The target was an F5/8 type C domain-containing protein from Halobacteria.

Target sequence: MTRSVHTDEKTVDVTQSGVIDGTELEISKQELVALRTTENDAVTGDPEITLQASIDGTNWMDVATATGLELEILKEVPDPKVRATVSATASAGTLTLWISAL

Starting nanobody, numbered sequentially along the chain: QVQLVESGGGLVQAGGSLRLSCTASGRGISTFLMAWFRQAPGKEREFLATVLWRGGTTYYMDSVKGRFTISRDKGKNTVYLQMDSLKPEDTAVYYCTAEVDETPGRFYWGQGTQVTVSS

The predicted pose of the binder on its target:
Amino acid sequence: MTRSVHTDEKTVDVTQSGVIDGTELEISKQELVALRTTENDAVTGDPEITLQASIDGTNWMDVATATGLELEILKEVPDPKVRATVSATASAGTLTLWISAL
Amino acid sequence: QVQLVESGGGLVQAGGSLRLSCTASGRGISTFLMAWFRQAPGKEREFLATVLWRGGTTYYMDSVKGRFTISRDKGKNTVYLQMDSLKPEDTAVYYCTAEVDETPGRFYWGQGTQVTVSS
Repeated sequence: MTRSVHTDEKTVDVTQSGVIDGTELEISKQELVALRTTENDAVTGDPEITLQASIDGTNWMDVATATGLELEILKEVPDPKVRATVSATASAGTLTLWISAL
Repeated sequence: QVQLVESGGGLVQAGGSLRLSCTASGRGISTFLMAWFRQAPGKEREFLATVLWRGGTTYYMDSVKGRFTISRDKGKNTVYLQMDSLKPEDTAVYYCTAEVDETPGRFYWGQGTQVTVSS
């Protein structure tokens, strides 16, 4: 039986770069991963969100990157772990972010 | 809170076609994605295809790529699966699922529609 897994809703401060706390997700091999955002507090600038994947939880590779305020990433990920990062910052604002796998 | 109703299943000869429909209903929902799965007797449920709702991006598993087409009608909140060149091994119960903006991470499931492909 295929079961979905997901992160809780996250408010992301897009003025801070780096790993977004609470977005690491354990997935099964070859799962389809969806990441999405919506604008929460008004954003000034063009933030960039990167989906990362890892086999071991220590070494992470970028697998998809998107810019904008209402992002939708859909990516097949063969590795067992994913997470999100802010890879380019904005000067103000927050996004709401979710990751799910199916 | 979100209800999914599949339709369009039935009996068809090998080489034939069917079009499945699934309508999502619920007050004030905003669909994020819809997807199709199937389950044959004695097998695990198998993902087939998905569509992201706003932009229309699609993804297909290799086993159905080229034969099945997922599409959506945003005005009717309905996803379709056009199934062409059907084979007996496509016989299964077909399920639609949806994720909506209001409950991120939660997938709602229909009760399924039977597709039977005879040789």

All structures and changes in binding described here were predicted by computation, not measured.

## Round 1: L33D

L33D put an acid in place of the nanobody's Leu33 in CDR1, whose contacts were unknown because the starting design had no reliable binding mode. The calculation disfavored it. The variant could not be placed confidently either, so contacts offered no explanation.

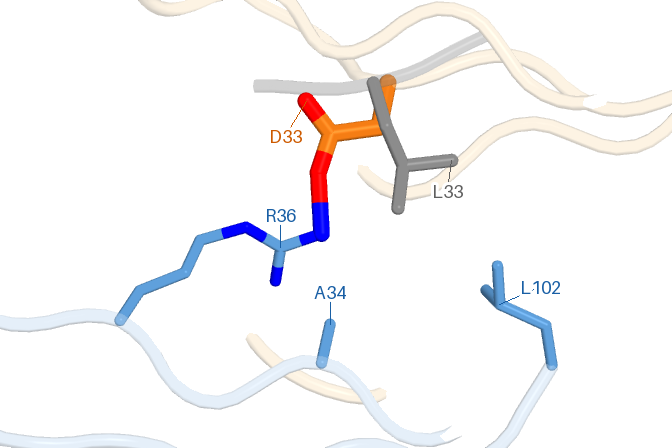
L33D near the target's Ala34, Arg36 and Leu102, with old side chains gray, new ones orange and target residues blue. Only one of the repeated predictions is pictured each time, with dashes for its possible hydrogen bonds; the text counts only contacts that most of the models share.

## Round 2: Y59N/E99Y

Y59N/E99Y changed Tyr59 in CDR2 and Glu99 in CDR3, neither with known partners. The pair was predicted to impair binding. The complex remained uncertain, and the starting design stayed the running best.

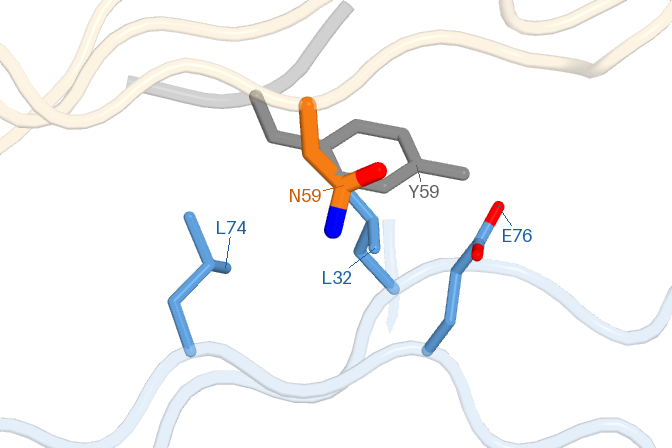
Y59N with the target's Leu32, Leu74 and Glu76.

## Round 3: G105P

G105P replaced a flexible CDR3 glycine, also without defined contacts. It was predicted to boost binding greatly and became the running best. A confident complex emerged, with Pro105 lying against the target's Trp98 and making a backbone hydrogen bond to its His6. Proline probably stiffened the loop in a useful shape while offering a nonpolar ring to the indole.

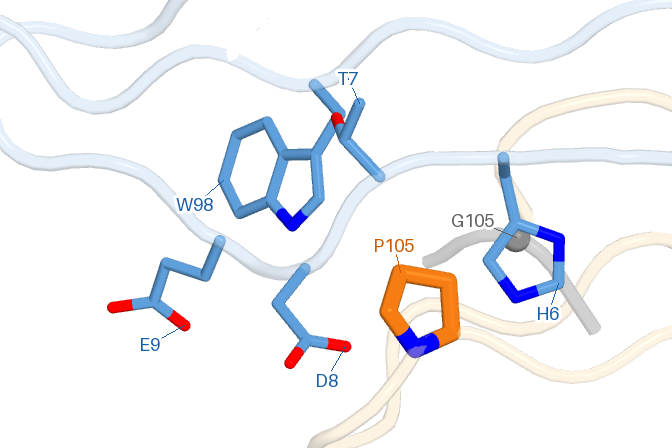
G105P with the target's His6, Thr7, Asp8, Glu9 and Trp98.

## Round 4: F32N/D101R

Phe32 in CDR1 rested on the target's Ala34 and Arg36, and Asp101 in CDR3 formed a salt bridge with that arginine. F32N/D101R was disfavored by the calculation. Both new residues touched the target's Trp98, Asn32 stayed against Arg36, and Arg101 paired with the target's Glu9. These contacts may not have repaid the loss of the aromatic ring and the original bridge.

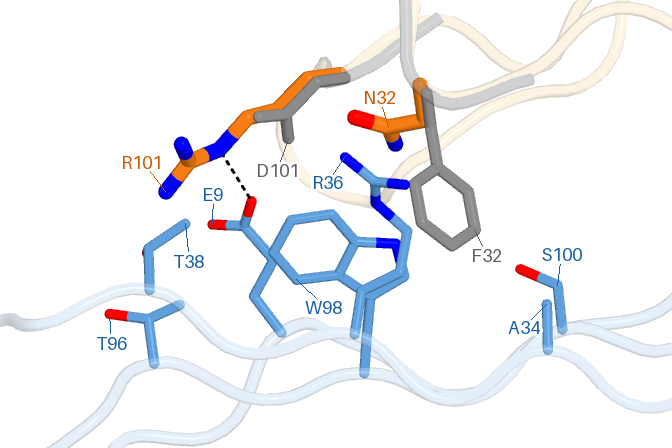
F32N/D101R with target residues including Glu9, Ala34, Arg36 and Trp98.

## Round 5: G55N/Y59R/D101Q/P105Y

G55N/Y59R/D101Q/P105Y altered Gly55, whose backbone bonded to the target's Glu72, and Tyr59, which met the target's Leu32 and Glu76. It also replaced Asp101 and Pro105, partners of the target's Arg36 and of His6 and Trp98, respectively. Binding was predicted to diminish sharply. No reliable complex remained, and no single mutation could be blamed.

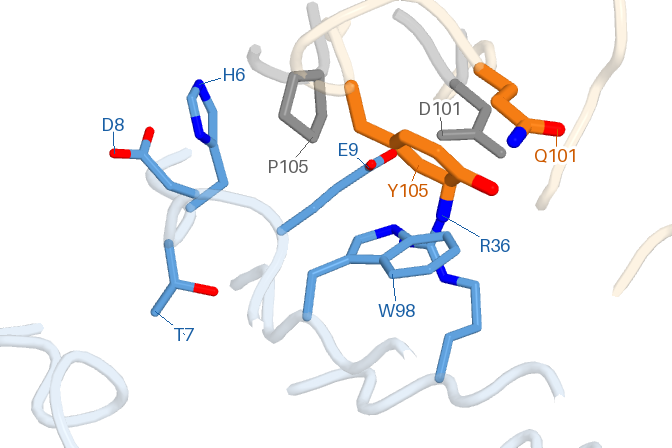
P105Y and D101Q with target residues including His6, Arg36 and Trp98.

## Round 6: T103S

T103S removed a methyl group from CDR3's Thr103, which only grazed the target's Glu9. Predicted binding was essentially unchanged, and the mutation was not kept. Ser103 had no lasting contact, suggesting a peripheral position.

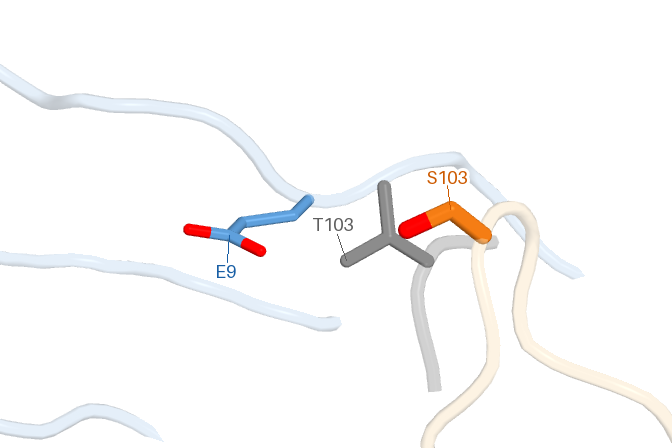
T103S beside the target's Glu9.

## Round 7: T31I/F32N/G55K/D101R

T31I/F32N/G55K/D101R combined the round 4 pair with changes at Thr31, which had no steady partner, and Gly55, whose backbone bonded to the target's Glu72. The calculation strongly favored the set, making it the running best.

Asn32 met the target's Trp98, Arg101 bridged to its Glu9, and Lys55 lay against its Glu72, which also gained a hydrogen bond from the nanobody's Thr57 but lost its contacts with Arg54. Given round 4, adding T31I/G55K made the difference. Lysine beside an acidic patch was the likelier contributor, since Ile31 made no steady contact, but the two were never separated.

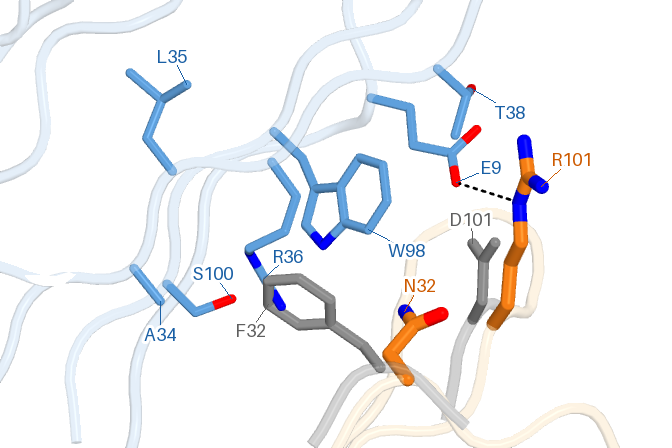
F32N and D101R with target residues including Glu9, Arg36 and Trp98.

## Round 8: T57H/P105D

T57H/P105D replaced Thr57, hydrogen-bonded to the target's Glu72, and Pro105, which now touched the target's His6, Glu9 and Trp98. It was predicted to impair binding severely. The binding mode became uncertain. Aspartate may have loosened the loop and been repelled by Glu9, though His57 could also have contributed.

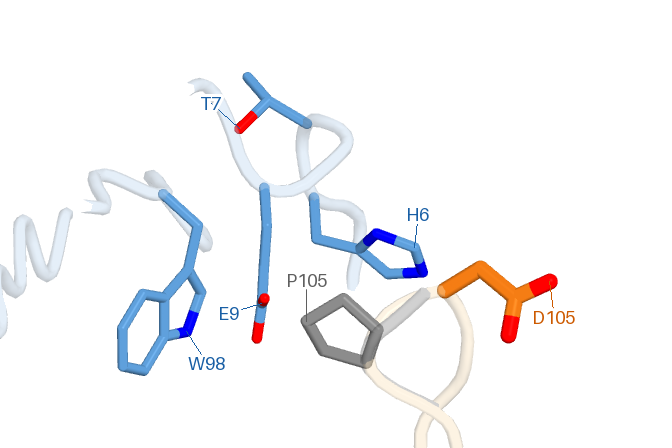
P105D, overlaid on the earlier design's pose, with the target's His6, Thr7, Glu9 and Trp98.

## Round 9: N32D/R54V/K55H/P105H

Asn32 and Pro105 both touched the target's Trp98, while Arg54 bridged to its Glu70 and Lys55 lay on its Glu72. N32D/R54V/K55H/P105H was heavily disfavored by the calculation. The nanobody could no longer be placed with confidence, plausibly because it lost both the proline and positive charge facing the glutamates.

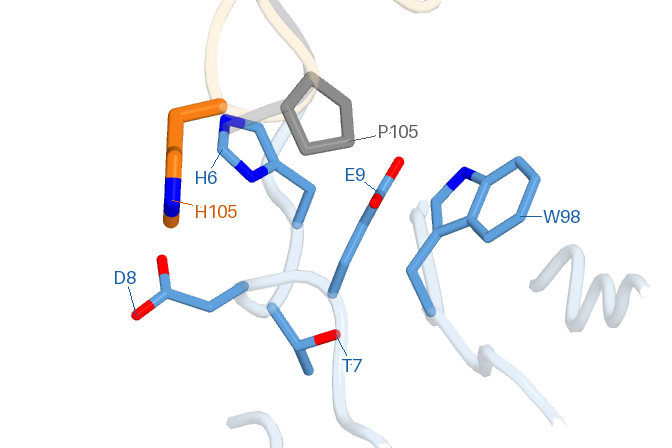
P105H, overlaid on the earlier design's pose, with target residues including His6, Glu9 and Trp98.

## Round 10: I29L/S30K/N32F/P105V

I29L/S30K/N32F/P105V changed Ile29 and Ser30, which had no steady contacts, along with Asn32 and Pro105, both against the target's Trp98. Binding was predicted to diminish. Phe32 touched the target's Arg36 and Trp98, and Val105 preserved the backbone bond to His6 and the Trp98 contact, suggesting that a compact nonpolar residue could partly stand in for proline. Elsewhere, framework contacts with the target's Lys29 and Leu102 were lost.

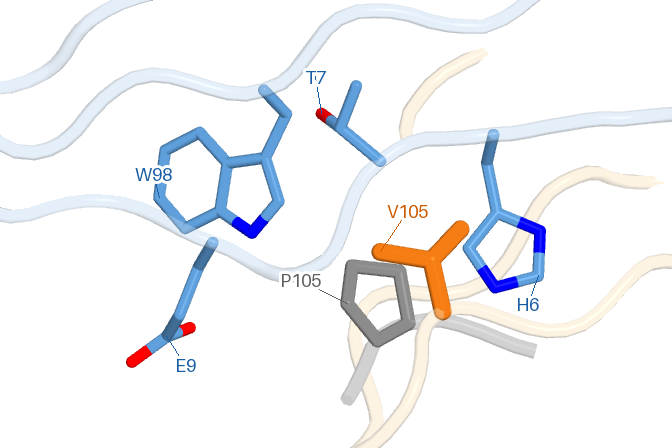
P105V with the target's His6, Thr7, Glu9 and Trp98.

## Round 11: L52R

L52R placed a charge in CDR2 where Leu52 nestled against the target's Glu72 and Leu74. It was predicted to impair binding greatly. No dependable complex was found. Despite the nearby acid, this position probably needed a nonpolar fit against Leu74 that the long, charged arginine could not supply.

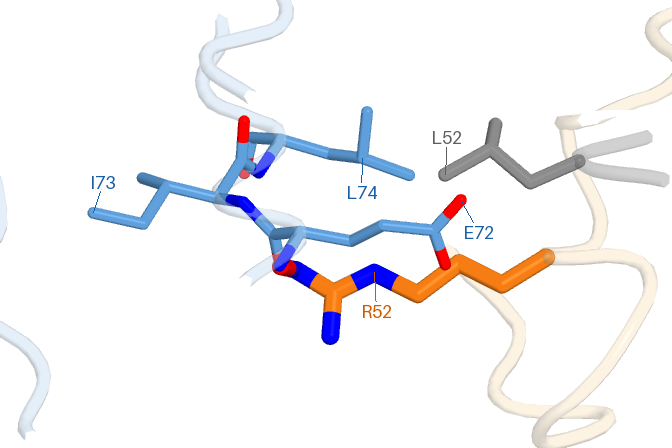
L52R with the target's Glu72, Ile73 and Leu74.

## Round 12: R101K/E102Y

Arg101 formed a salt bridge with the target's Glu9, which the nanobody's Glu102 only brushed. The calculation disfavored R101K/E102Y. Lys101 kept the bridge, and Tyr102 found no steady partner. Framework contacts with the target's Lys29 and Glu31 disappeared, but the local changes did not explain the result.

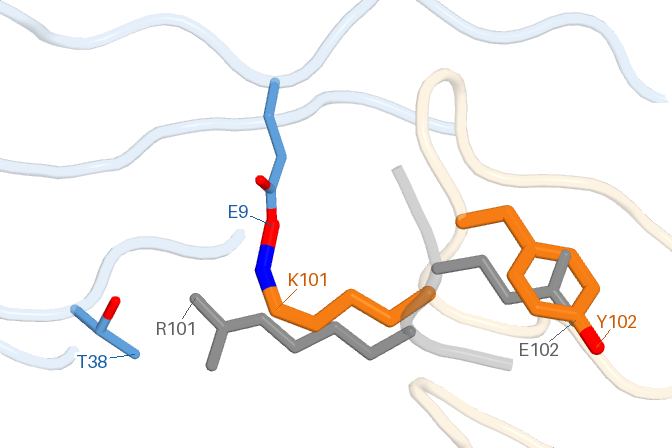
R101K/E102Y with the target's Glu9 and Thr38.

## Round 13: R54K/K55S

R54K/K55S changed Arg54, paired with the target's Glu70, and Lys55, resting on its Glu72. It was predicted to diminish binding. Lys54 retained the salt bridge, but Ser55 scarcely reached Glu72, and the framework again lost the target's Lys29 and Glu31. A shorter, uncharged residue at 55 may have suited this acidic patch less well.

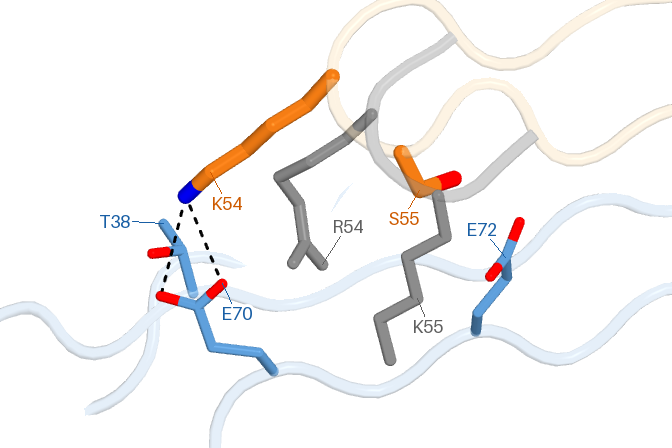
R54K/K55S with the target's Thr38, Glu70 and Glu72.

## Round 14: T103S/R106Q

T103S/R106Q altered two CDR3 residues with no steady target contacts. It was predicted to improve binding and became the running best. Gln106 just brushed the target's Thr7, while the nanobody's Glu99 gained a hydrogen bond to Thr7 and Leu52 reached the target's Arg36. Arg101 lost its bridge to the target's Glu9. The benefit was probably indirect, through resettling of the loop. T103S had been neutral in an earlier background, which pointed to R106Q without proving it.

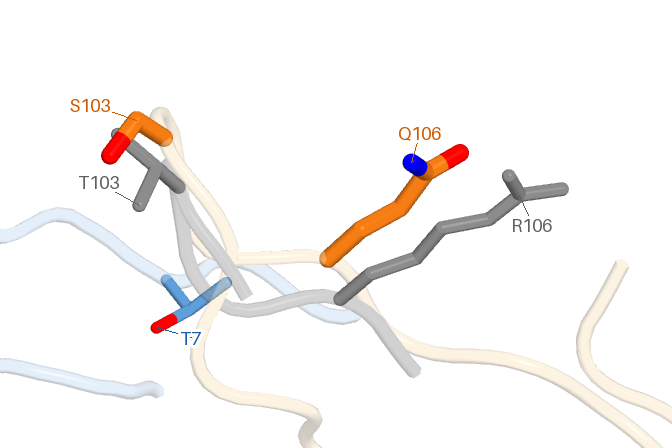
T103S/R106Q beside the target's Thr7.

## Round 15: K55Y/T57L

Lys55 bonded to the backbone of the target's Glu70 and lay on its Glu72, to which Thr57 was hydrogen-bonded. K55Y/T57L was disfavored by the calculation. Tyr55 engaged both glutamates, and Leu57 touched Glu72 and the target's Leu74. The added packing apparently did not make up for removing a charge and a hydroxyl that suited the acidic surface.

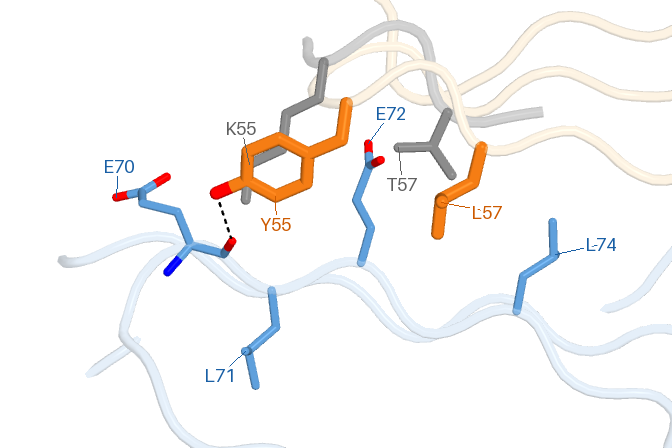
K55Y/T57L with the target's Glu70, Leu71, Glu72 and Leu74.

## Round 16: R101L/E102D

R101L/E102D replaced Arg101, now lying on the target's Trp98, and Glu102, at the fringe of its Glu9. Binding was predicted to diminish. Both new residues kept those contacts, leaving no clear local cause, although the nanobody's Tyr59 lost packing against the target's Leu74 and Glu76.

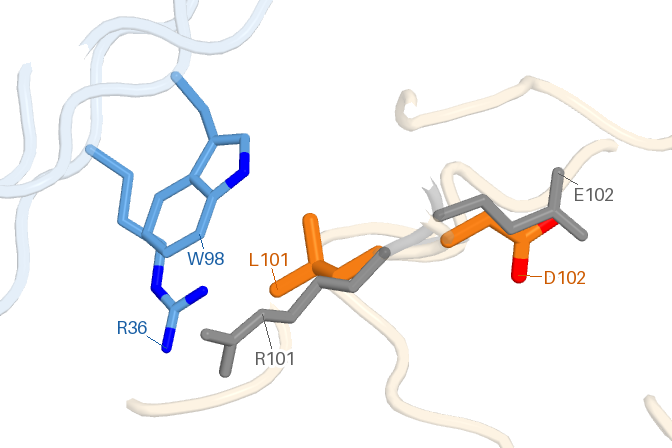
R101L/E102D with the target's Arg36 and Trp98.

## Round 17: Y59F/E99S

Tyr59 lay across the target's Leu32, Leu74 and Glu76 and hydrogen-bonded to the last. Glu99 bridged to the target's Arg36 and hydrogen-bonded to its Thr7 and Ser100. Y59F/E99S was predicted to impair binding severely. Phe59 lost the hydrogen bond and the Leu74 contact, while Ser99 merely grazed Ser100. Removing these polar anchors probably caused the decline, though their shares could not be separated.

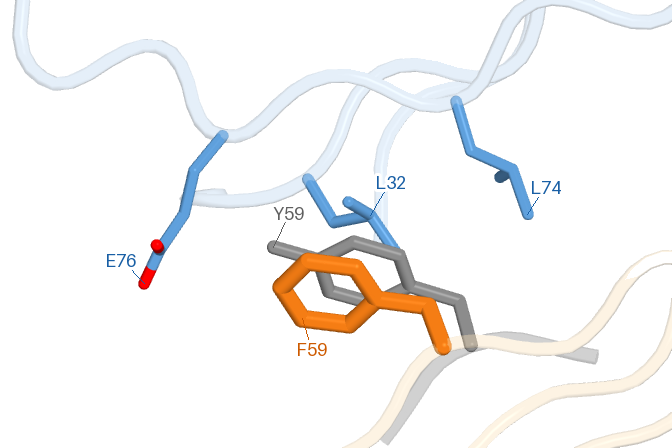
Y59F with the target's Leu32, Leu74 and Glu76.

## The resulting design

The best design overall came from round 14. It carried T31I/F32N/G55K/D101R/T103S/G105P/R106Q, had a confidently modelled interface and was predicted to bind far better than the start.

Final sequence: QVQLVESGGGLVQAGGSLRLSCTASGRGISINLMAWFRQAPGKEREFLATVLWRKGTTYYMDSVKGRFTISRDKGKNTVYLQMDSLKPEDTAVYYCTAEVRESPPQFYWGQGTQVTVSS

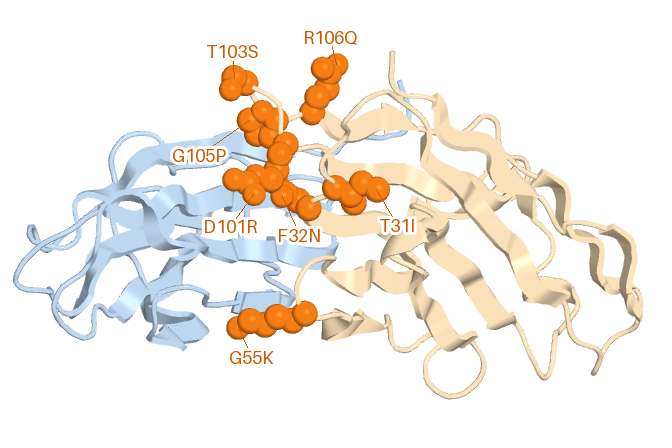
The whole final complex, with the target pale blue, the nanobody pale orange and side chains that differ from the start as orange spheres.

## What the target wants

The predictions favored a binder that covered the target's strands with nonpolar side chains and matched their charges. The nanobody's Leu33, Phe37, Phe47, Thr50 and Phe107 gathered around the target's Leu102, while Phe107 and Trp109 covered its N-terminal segment. Of these, only Leu33 was varied.

The clearest single-residue preferences were proline at binder position 105, against the target's Trp98, and leucine at 52, against its Leu74. Combined mutations also supported basic residues at 54 and 55 and a small hydrogen-bond donor at 57, facing the target's Glu70 and Glu72. They likewise supported a hydroxyl-bearing ring at 59 for the target's Glu76, and an acid at 99 for its Arg36 and Thr7.

The calculation disfavored charge at 33 or 52, sets that put aromatic or acidic residues at 105, and trading polar anchors for extra packing.